The target is shikimate kinase from Eubacteriales.

Target sequence: MKKRIVHVFGASGAGTSTLGRALTEYGYTHLDTDDYYWKPTDPMFLASRPKEERVQLLARDIAGCRKCSITGSLTGWGDVFIPQFTLAVWLLTSTNLRIERLERREYERFGERICPGGDMYEEHIRFIEWAKTYDTAIDDSRNRLTHTNWSHLLQCPLIVLDGSRPVEQLVQSVLATL

Starting minibinder sequence: QKRNYIFVESDEVSPEHAKQFMNTFLIILRRKLKKKGYSPEEIEKKVNEYKEIFKKLSPSEVIFLSLELSEEL

A model of the two together, with the target as the first chain:
Amino acid sequence: MKKRIVHVFGASGAGTSTLGRALTEYGYTHLDTDDYYWKPTDPMFLASRPKEERVQLLARDIAGCRKCSITGSLTGWGDVFIPQFTLAVWLLTSTNLRIERLERREYERFGERICPGGDMYEEHIRFIEWAKTYDTAIDDSRNRLTHTNWSHLLQCPLIVLDGSRPVEQLVQSVLATL
Amino acid sequence: QKRNYIFVESDEVSPEHAKQFMNTFLIILRRKLKKKGYSPEEIEKKVNEYKEIFKKLSPSEVIFLSLELSEEL
């Protein structure tokens, strides 16, 4: 039986992890790229792993499952996995909605530390300002330009979905394409 | 190998998203033409020709064509 790997990508805050968690109800192990990109510090997001370590860890977890979703961005380090993808999903979500989701998630995770006077406030503001640039940035980070180039490297079908839809509808669109 | 694109119907893809895909294609086009030695005037002429084509397309068609054309560059 052939492995089924669904790669879900898009802007930070687009809903890629939410879709990945929902796909677990259909037997798809959820592999979030943030879990491989970042060292497991408390708080999170303090230090990234070397590229080779990210690849090794993700490859191990892929090998351990029959069906999985890989959610988040792999640009710059995950090219080696492209031949294994069964389906790629690009979620499009407006900047206003993405920022609303990111601010809520950041507060749930870090609380008062990201508020004015907190020790993570400036880092949070820099993250939010960076996240706003997805559609206009021309650098080599997570943005529409790098994701367009990423799409050219894909060897599987690519579907483009509106990430503001209810997650149950997104799941059905993914399953119908598999 | 070519990919098949599967788009949700046009009422689920906003004109704003489509415009952003077109803008990304145009960035890639400008870079490619500049590398090939086209003058700024020649580049802008080509860019405007594509803008006129995109004006006639639905949001889903704009996204599809932007990705197809940028891949061919």
């Amino acid at each position: 039986m052939k492995k089924r790997i669904v790669h879900v990508f898009g802007a930070s805050g687009a809903g890629t992890s939410t879709l990945g968690r929902a796909l677990t109800e259909y037997g798809y192990t959820h592999l979030d790229t943030d879990d491989y990109y970042w060292k497991p510090t408390d708080p999170m997001f303090l230090a990234s792993r070397p590229k080779e370590e990210r690849v090794q860890l993700l490859a191990r977890d892929i090998a351990g499952c029959r069906k999985c979703s890989i959610t988040g961005s792999l640009t710059g380090w995950g090219d080696v996995f492209i031949p294994q993808f069964t389906l790629a999903v690009w979620l499009l979500t407006s900047t206003n909605l993405r920022i609303e989701r990111l601010e809520r998630r950041e507060y749930e995770r870090f609380g008062e530390r990201i508020c004015p006077g907190g020790d993570m406030y400036e880092e949070h503001i820099r993250f939010i300002e960076w996240a706003k640039t997805y559609d206009t940035a021309i650098d080599d980070s997570r943005n529409r330009l790098t994701h367009t180039n990423w799409s050219h490297l894909l060897q599987c079908p690519l579907i483009v979905l509106d990430g503001s839809r209810p997650v149950e509808q997104l799941v059905q669109s993914v399953l119908a394409t598999l | 190998q070519k990919r098949n694109y599967i788009f949700v119907e046009s009422d689920e893809v906003s004109p704003e998203h489509a415009k952003q895909f077109m803008n990304t294609f145009l960035i890639i086009l400008r870079r490619k033409l500049k590398k090939k030695g086209y003058s700024p005037e020649e580049i802008e002429k080509k860019v405007n020709e594509y803008k006129e084509i995109f004006k006639k397309l639905s949001p889903s068609e704009v996204i599809f064509l932007s990705l197809e054309l940028s891949e061919e560059l």

All structures and effects on binding described here are computed, and only experiments could confirm them.

## Round 1: Position 24

The swap is T to V at position 24, in the binder's first helix, where threonine rests against the target's R144, L145 and T148.

Predicted affinity is higher, and V24 enters the current lead. Valine keeps the same neighbors while trading a hydroxyl for a methyl, which probably suits their nonpolar carbons. Elsewhere, binder E9 gains a backbone hydrogen bond to target V160, and binder Q20 loses its bond to target D135.

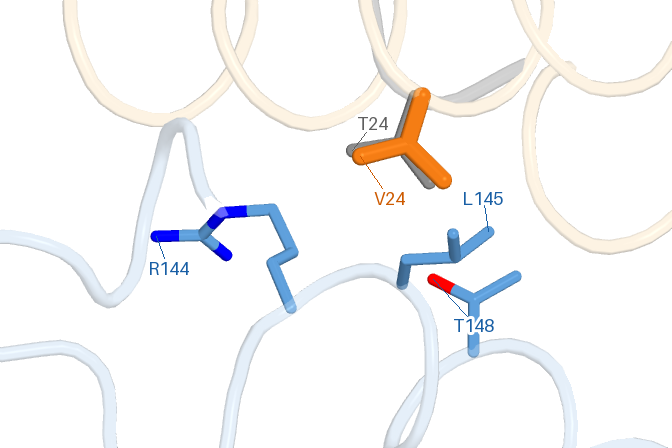
T to V at position 24 beside target R144, L145 and T148, with the old side chain gray, the new one orange and target residues blue. Here and below, any dashes link polar atoms that lie close in one sampled model; a bond that most other predictions lack is treated as absent in the text.

## Round 2: Positions 3, 17, 20 and 31

The swaps are R to F at position 3, H to L at 17, Q to N at 20 and R to E at 31. R3 hydrogen-bonds to the target backbone at S151 and L154. H17 touches target L92 and T93, Q20 meets D135 and R144, and R31 grazes I138 and L145.

The variant scores far below the current lead. F3 loses those bonds, L17 retains only L92 and E31 disengages, although N20 bonds to D135. Loosening the N-terminal loop may contribute.

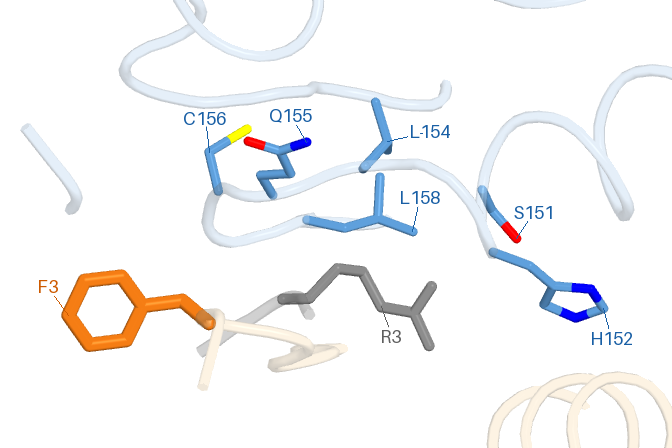
R to F at position 3 near target S151, L154 and C156.

## Round 3: Positions 1, 3, 12 and 71

This round changes Q to T at position 1, R to E at 3, E to D at 12 and E to D at 71. Q1 touches target Q155, R3 bonds to S151 and L154, E12 forms a salt bridge with R165, and E71 contacts H152.

The set is computed to be unfavorable. The binder shifts, none of the new residues holds a steady contact, and backbone bonds to target L158 disappear, suggesting that the loop has slipped.

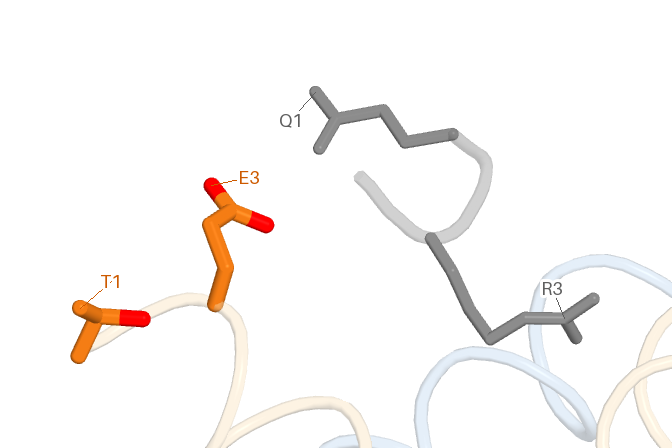
R to E at position 3 and Q to T at 1, with the old binder overlaid on the new pose.

## Round 4: Positions 9, 31, 67 and 71

Here the swaps are E to D at position 9, R to H at 31, L to M at 67 and E to K at 71. E9 bonds to target V160, and R31 brushes I138 and L145. From the binder's third helix, L67 touches target W90 and E71 meets H152.

Predicted affinity is much lower. The binder cannot be placed reliably, so contacts offer no explanation.

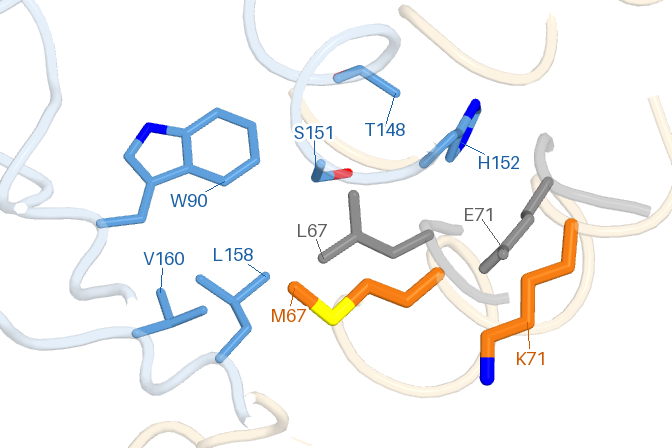
L to M at position 67 and E to K at 71, overlaid on the lead's pose near target W90 and H152.

## Round 5: Positions 4, 7, 9 and 71

The swaps are N to P at position 4, F to I at 7, E to P at 9 and E to H at 71. N4 skims target C156 and P157. F7 pairs its backbone with target L158 and V160 and touches I159, E9 bonds to V160, and E71 contacts H152.

This combination scores above the current lead and replaces it. P4 meets target L154, P9 trades the V160 bond for contact with I159, and I7 and H71 preserve their predecessors' contacts. The prolines may stiffen the loop in a useful shape, though neither is tested alone.

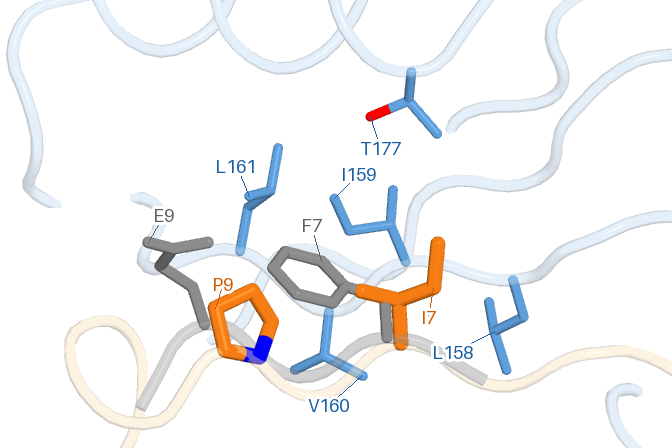
F to I at position 7 and E to P at 9 along target L158 through L161.

## Round 6: Positions 4, 6, 12 and 21

Next come P to V at position 4, I to F at 6, E to I at 12 and F to W at 21. P4 touches target L154, I6 grazes L158, E12 pairs with R165, and F21 nestles among W90, L92 and R144.

The variant scores far lower, with no dependable placement. Tryptophan may be too bulky at 21, but the cause is unresolved.

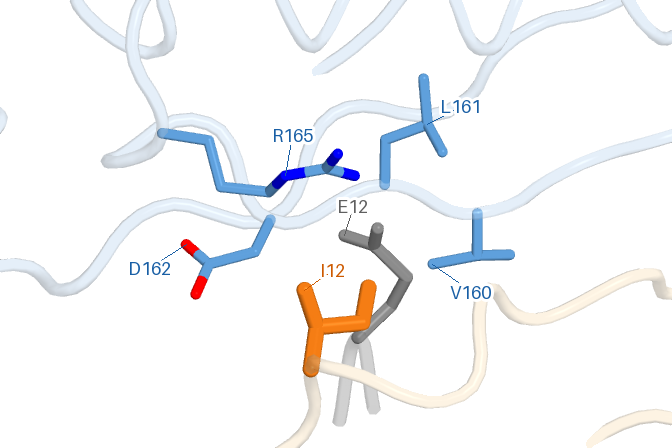
E to I at position 12 near target D162 and R165.

## Round 7: Positions 4, 7, 12 and 17

The swaps are P to Q at position 4, I to F at 7, E to G at 12 and H to Q at 17. The outgoing residues contact target L154, the L158–V160 strand, R165 and L92, respectively.

Predicted affinity barely moves, and the lead stays. G12 loses the salt bridge, while Q4 bonds to the target's C156 backbone and Q17 to R144. Gains and losses may cancel, or each may matter little.

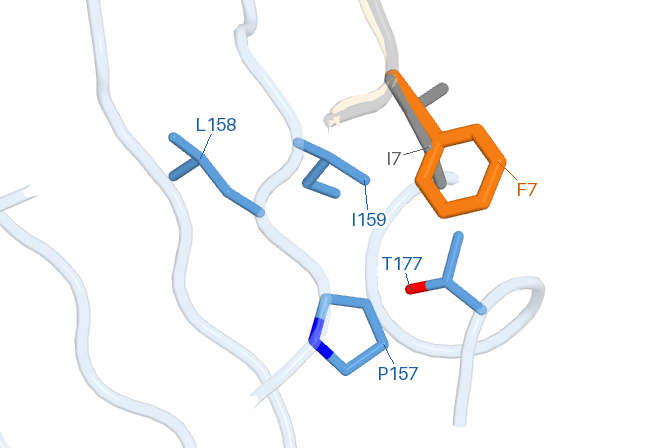
I to F at position 7 beside target P157 and I159.

## Round 8: Positions 5, 7, 12 and 21

This round changes Y to M at position 5, I to L at 7, E to W at 12 and F to S at 21. Y5 and I7 pair with the target strand, E12 bridges to R165, and F21 covers W90, L92 and R144.

The swaps are computed to be strongly unfavorable. W12 reaches target S173, but M5 and L7 lose their backbone bonds, and S21 only brushes R144. Lost strand pairing and hydrophobic packing probably outweigh the added contact.

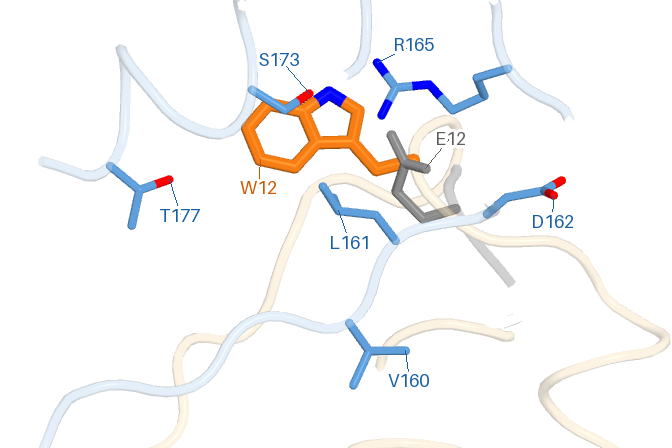
E to W at position 12 near target L161, R165 and S173.

## Round 9: Position 12

The only swap is E to G at position 12. The glutamate touches target L161, hydrogen-bonds to the D162 backbone and forms the R165 salt bridge.

The variant scores level with the current lead, which is retained. Glycine merely grazes D162, so the salt bridge appears dispensable, perhaps because water competes for these charges.

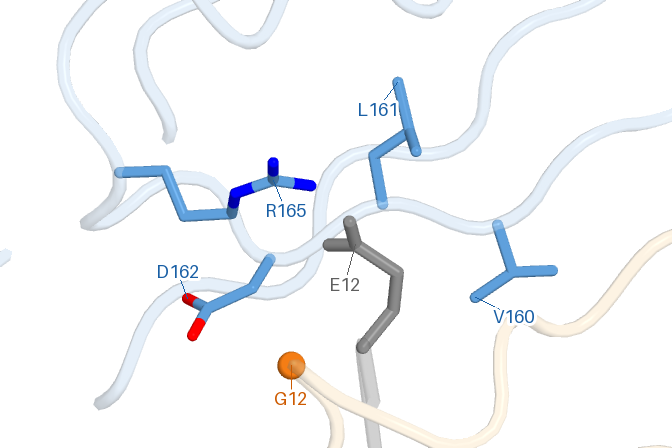
E to G at position 12 near target L161, D162 and R165.

## Round 10: Positions 1, 4, 24 and 71

The swaps are Q to M at position 1, P to N at 4, V to T at 24 and H to K at 71. Q1 has no stable partner, P4 touches target L154, V24 meets R144, L145 and T148, and H71 contacts H152.

Predicted affinity is essentially unchanged, so none is kept. N4 touches target Q155, while T24 and K71 preserve the existing contacts. Valine's earlier advantage may depend on context or be masked here.

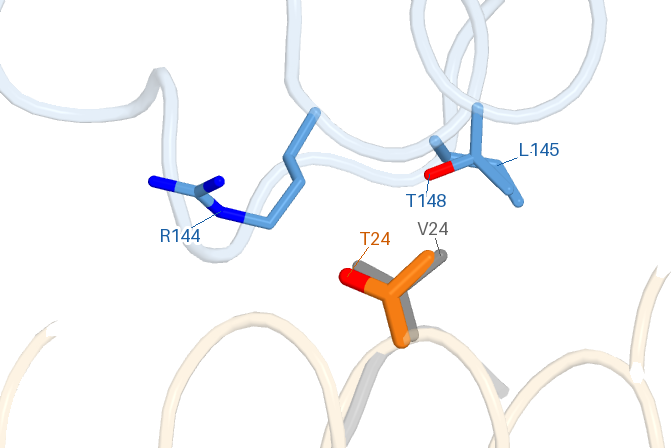
V to T at position 24 beside target R144, L145 and T148.

## Round 11: Positions 6, 20, 27 and 63

Here the binder changes I to E at position 6, Q to L at 20, I to V at 27 and I to V at 63. Q20 hydrogen-bonds to target D135 and R144, while the isoleucines lightly touch L158, I138 and L92, respectively.

Predicted affinity is far lower. The binder adopts another pose, with V27 against target W90 and T148, and E6 disengaged. Leucine at 20 cannot hydrogen-bond through its side chain, which may help unseat the helix.

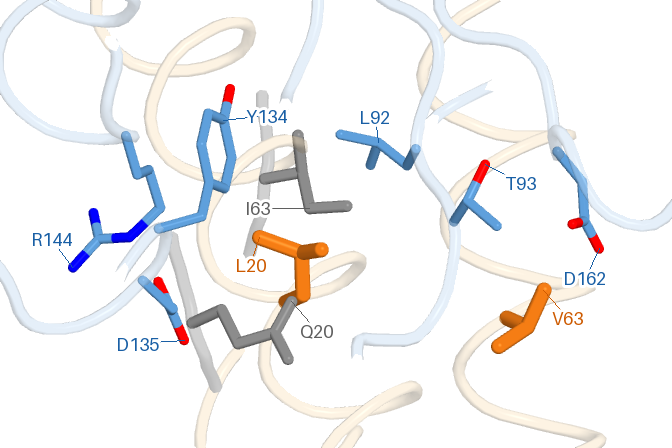
Q to L at position 20 and I to V at 63, with target D135, R144 and D162.

## Round 12: Positions 7, 21, 24 and 70

The swaps are I to L at position 7, F to L at 21, V to A at 24 and S to T at 70. I7 lies along the target strand, F21 and V24 cover the patch around W90 and R144, and S70 bonds to H152.

The result scores well below the current lead. L7 and L21 keep the same partners, but A24 reaches only target T148 and T70 loses the H152 bond. Smaller side chains at 21 and 24 probably leave the patch underfilled.

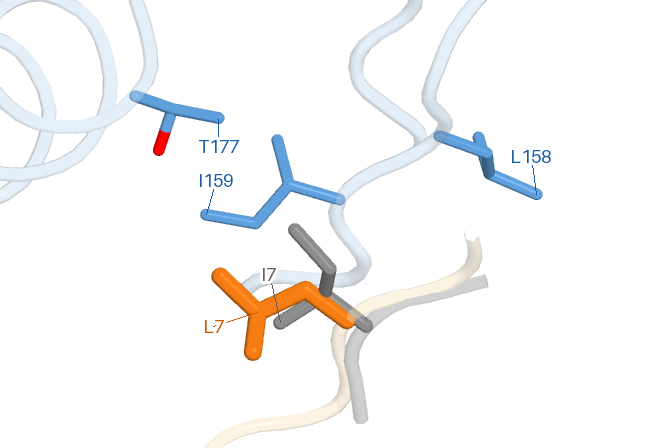
I to L at position 7 beside target L158 and I159.

## Round 13: Positions 8, 21, 27 and 67

This round changes V to I at position 8, F to V at 21, I to L at 27 and L to F at 67. V8 and I27 graze target V160 and I138, respectively, while F21 and L67 both touch W90.

The combination is computed to be very unfavorable, and its placement is uncertain. Reshaping both residues against W90 could spoil the fit, though no reliable contacts show this.

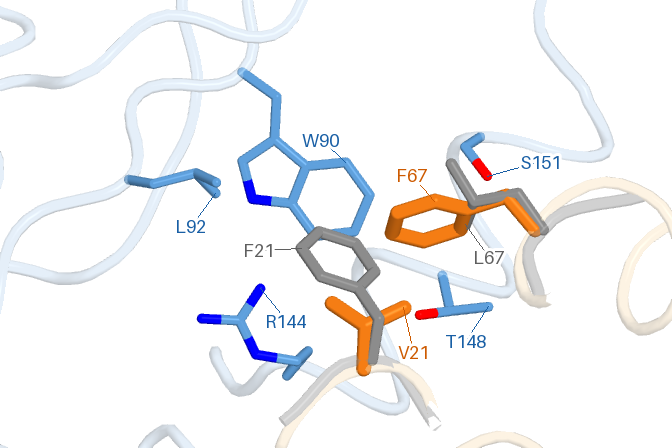
L to F at position 67 and F to V at 21, overlaid on the lead's pose around target W90.

## Round 14: Position 7

The single swap is I to F at position 7, where isoleucine touches target I159 and shares backbone bonds with L158 and V160.

Predicted affinity holds steady, and I7 stays. Phenylalanine makes the same contacts, suggesting that round 5 owed its gain to other swaps.

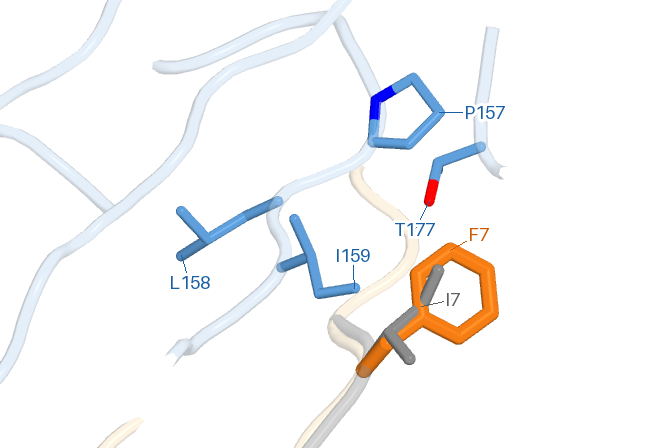
I to F at position 7 near target P157, L158 and I159.

## Round 15: Positions 7, 12, 21 and 31

The swaps are I to L at position 7, E to D at 12, F to M at 21 and R to S at 31. I7 pairs with the target strand, E12 bridges to R165, F21 meets W90, L92 and R144, and R31 skims I138 and L145.

The variant scores below the current lead. Strand pairing and the salt bridge survive, but M21 misses R144 and S31 disengages. Flexible methionine may fill the site less well than a flat ring.

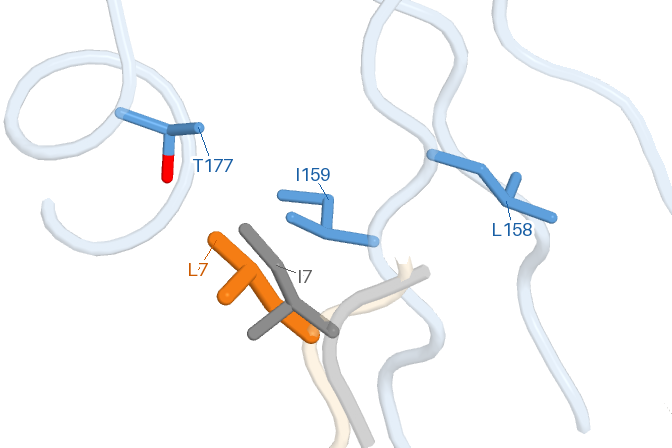
I to L at position 7 next to target L158, I159 and T177.

## Round 16: Positions 5, 12, 28 and 71

Here the swaps are Y to F at position 5, E to A at 12, I to R at 28 and H to K at 71. The outgoing residues contact target L158, R165, L145 and H152, respectively.

Predicted affinity is much lower. F5 keeps its backbone bond, A12 loses the salt bridge, and R28 adds a bond to target N149. Binder positions 70 and 71 lose their bonds to H152. Since G12 and K71 were tolerated earlier, a charge against target L145 is a plausible cause.

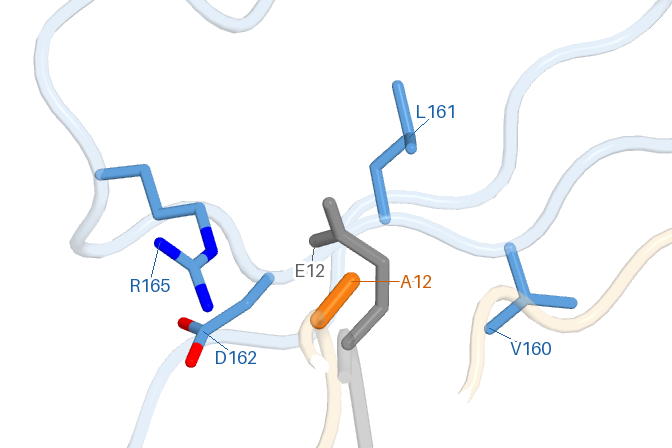
E to A at position 12 near target D162 and R165.

## Round 17: Positions 5, 6, 10 and 20

The swaps are Y to P at position 5, I to L at 6, S to P at 10 and Q to N at 20. Y5 bonds to the target's L158 backbone, I6 grazes L158, S10 has no steady partner, and Q20 bonds to D135 and R144.

The set is computed to be favorable and becomes the current lead. P5 keeps the backbone bond and adds target P157, L6 settles against L158, and N20 retains the D135 bond. P10 makes no lasting contact. A stiffer, better-packed loop may explain the gain, though no swap is isolated.

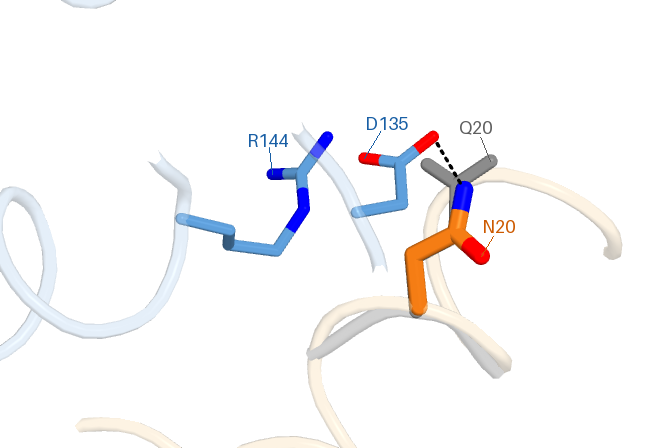
Q to N at position 20 beside target D135 and R144.

## Round 18: Positions 7, 9, 20 and 63

This round changes I to L at position 7, P to D at 9, N to R at 20 and I to L at 63. I7 and P9 touch target I159, N20 meets D135 and R144, and I63 brushes L92.

The variant scores far below the current lead and has no reliable placement. Aspartate beside nonpolar I159, or arginine near R144, could be responsible.

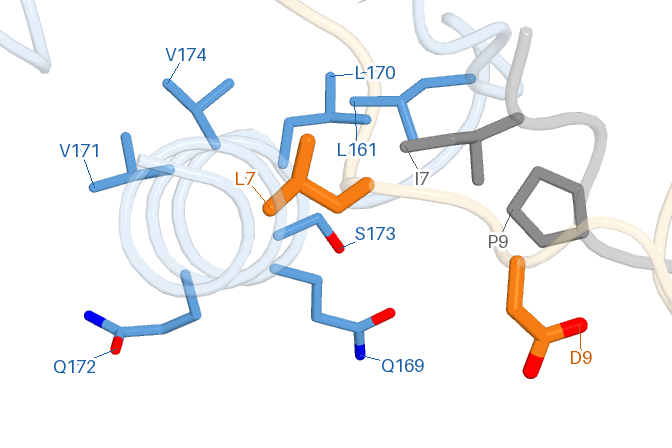
I to L at position 7 and P to D at 9, overlaid on the lead's pose near target L161 and S173.

## What the predictions favor

The best design comes from round 17 and also carries the swaps from rounds 1 and 5. Its predicted affinity is far higher than the starting binder's, and its interface is modelled with confidence.

Final sequence: QKRPPLIVPPDEVSPEHAKNFMNVFLIILRRKLKKKGYSPEEIEKKVNEYKEIFKKLSPSEVIFLSLELSHEL

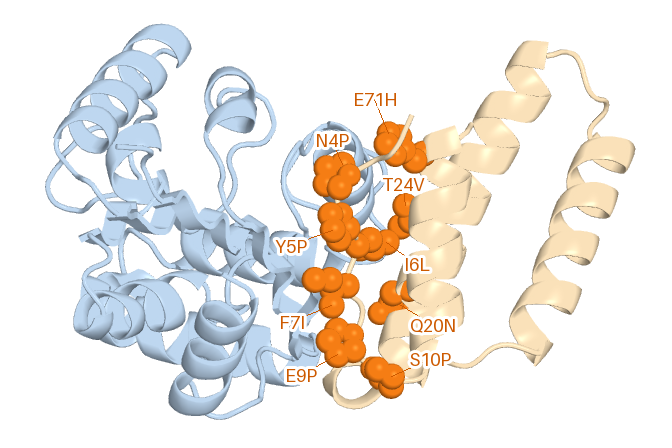
The final complex, with the target pale blue, the binder pale orange and side chains that differ from the start as orange spheres.

The predictions favor a proline-rich loop whose backbone at binder positions 5 and 7 pairs with target L158 and V160. Nonpolar L6, P9 and either isoleucine or phenylalanine at 7 suit that strand. The salt bridge from binder E12 appears optional.

In the first helix, they favor F21 against target W90, L92 and R144, valine or a similarly sized residue at 24, and nonpolar I28 against target L145. Position 20 suits an amide that can bond to target D135. In the third helix, binder L67 covers target W90, while S70 and the backbone at 71 bond to target H152.

Every variant that replaces F21 or puts leucine at 7 scores lower, as do those with aspartate at 9, arginine at 28, or leucine or arginine at 20. These swaps are best avoided, with the caution that each was tested only alongside others.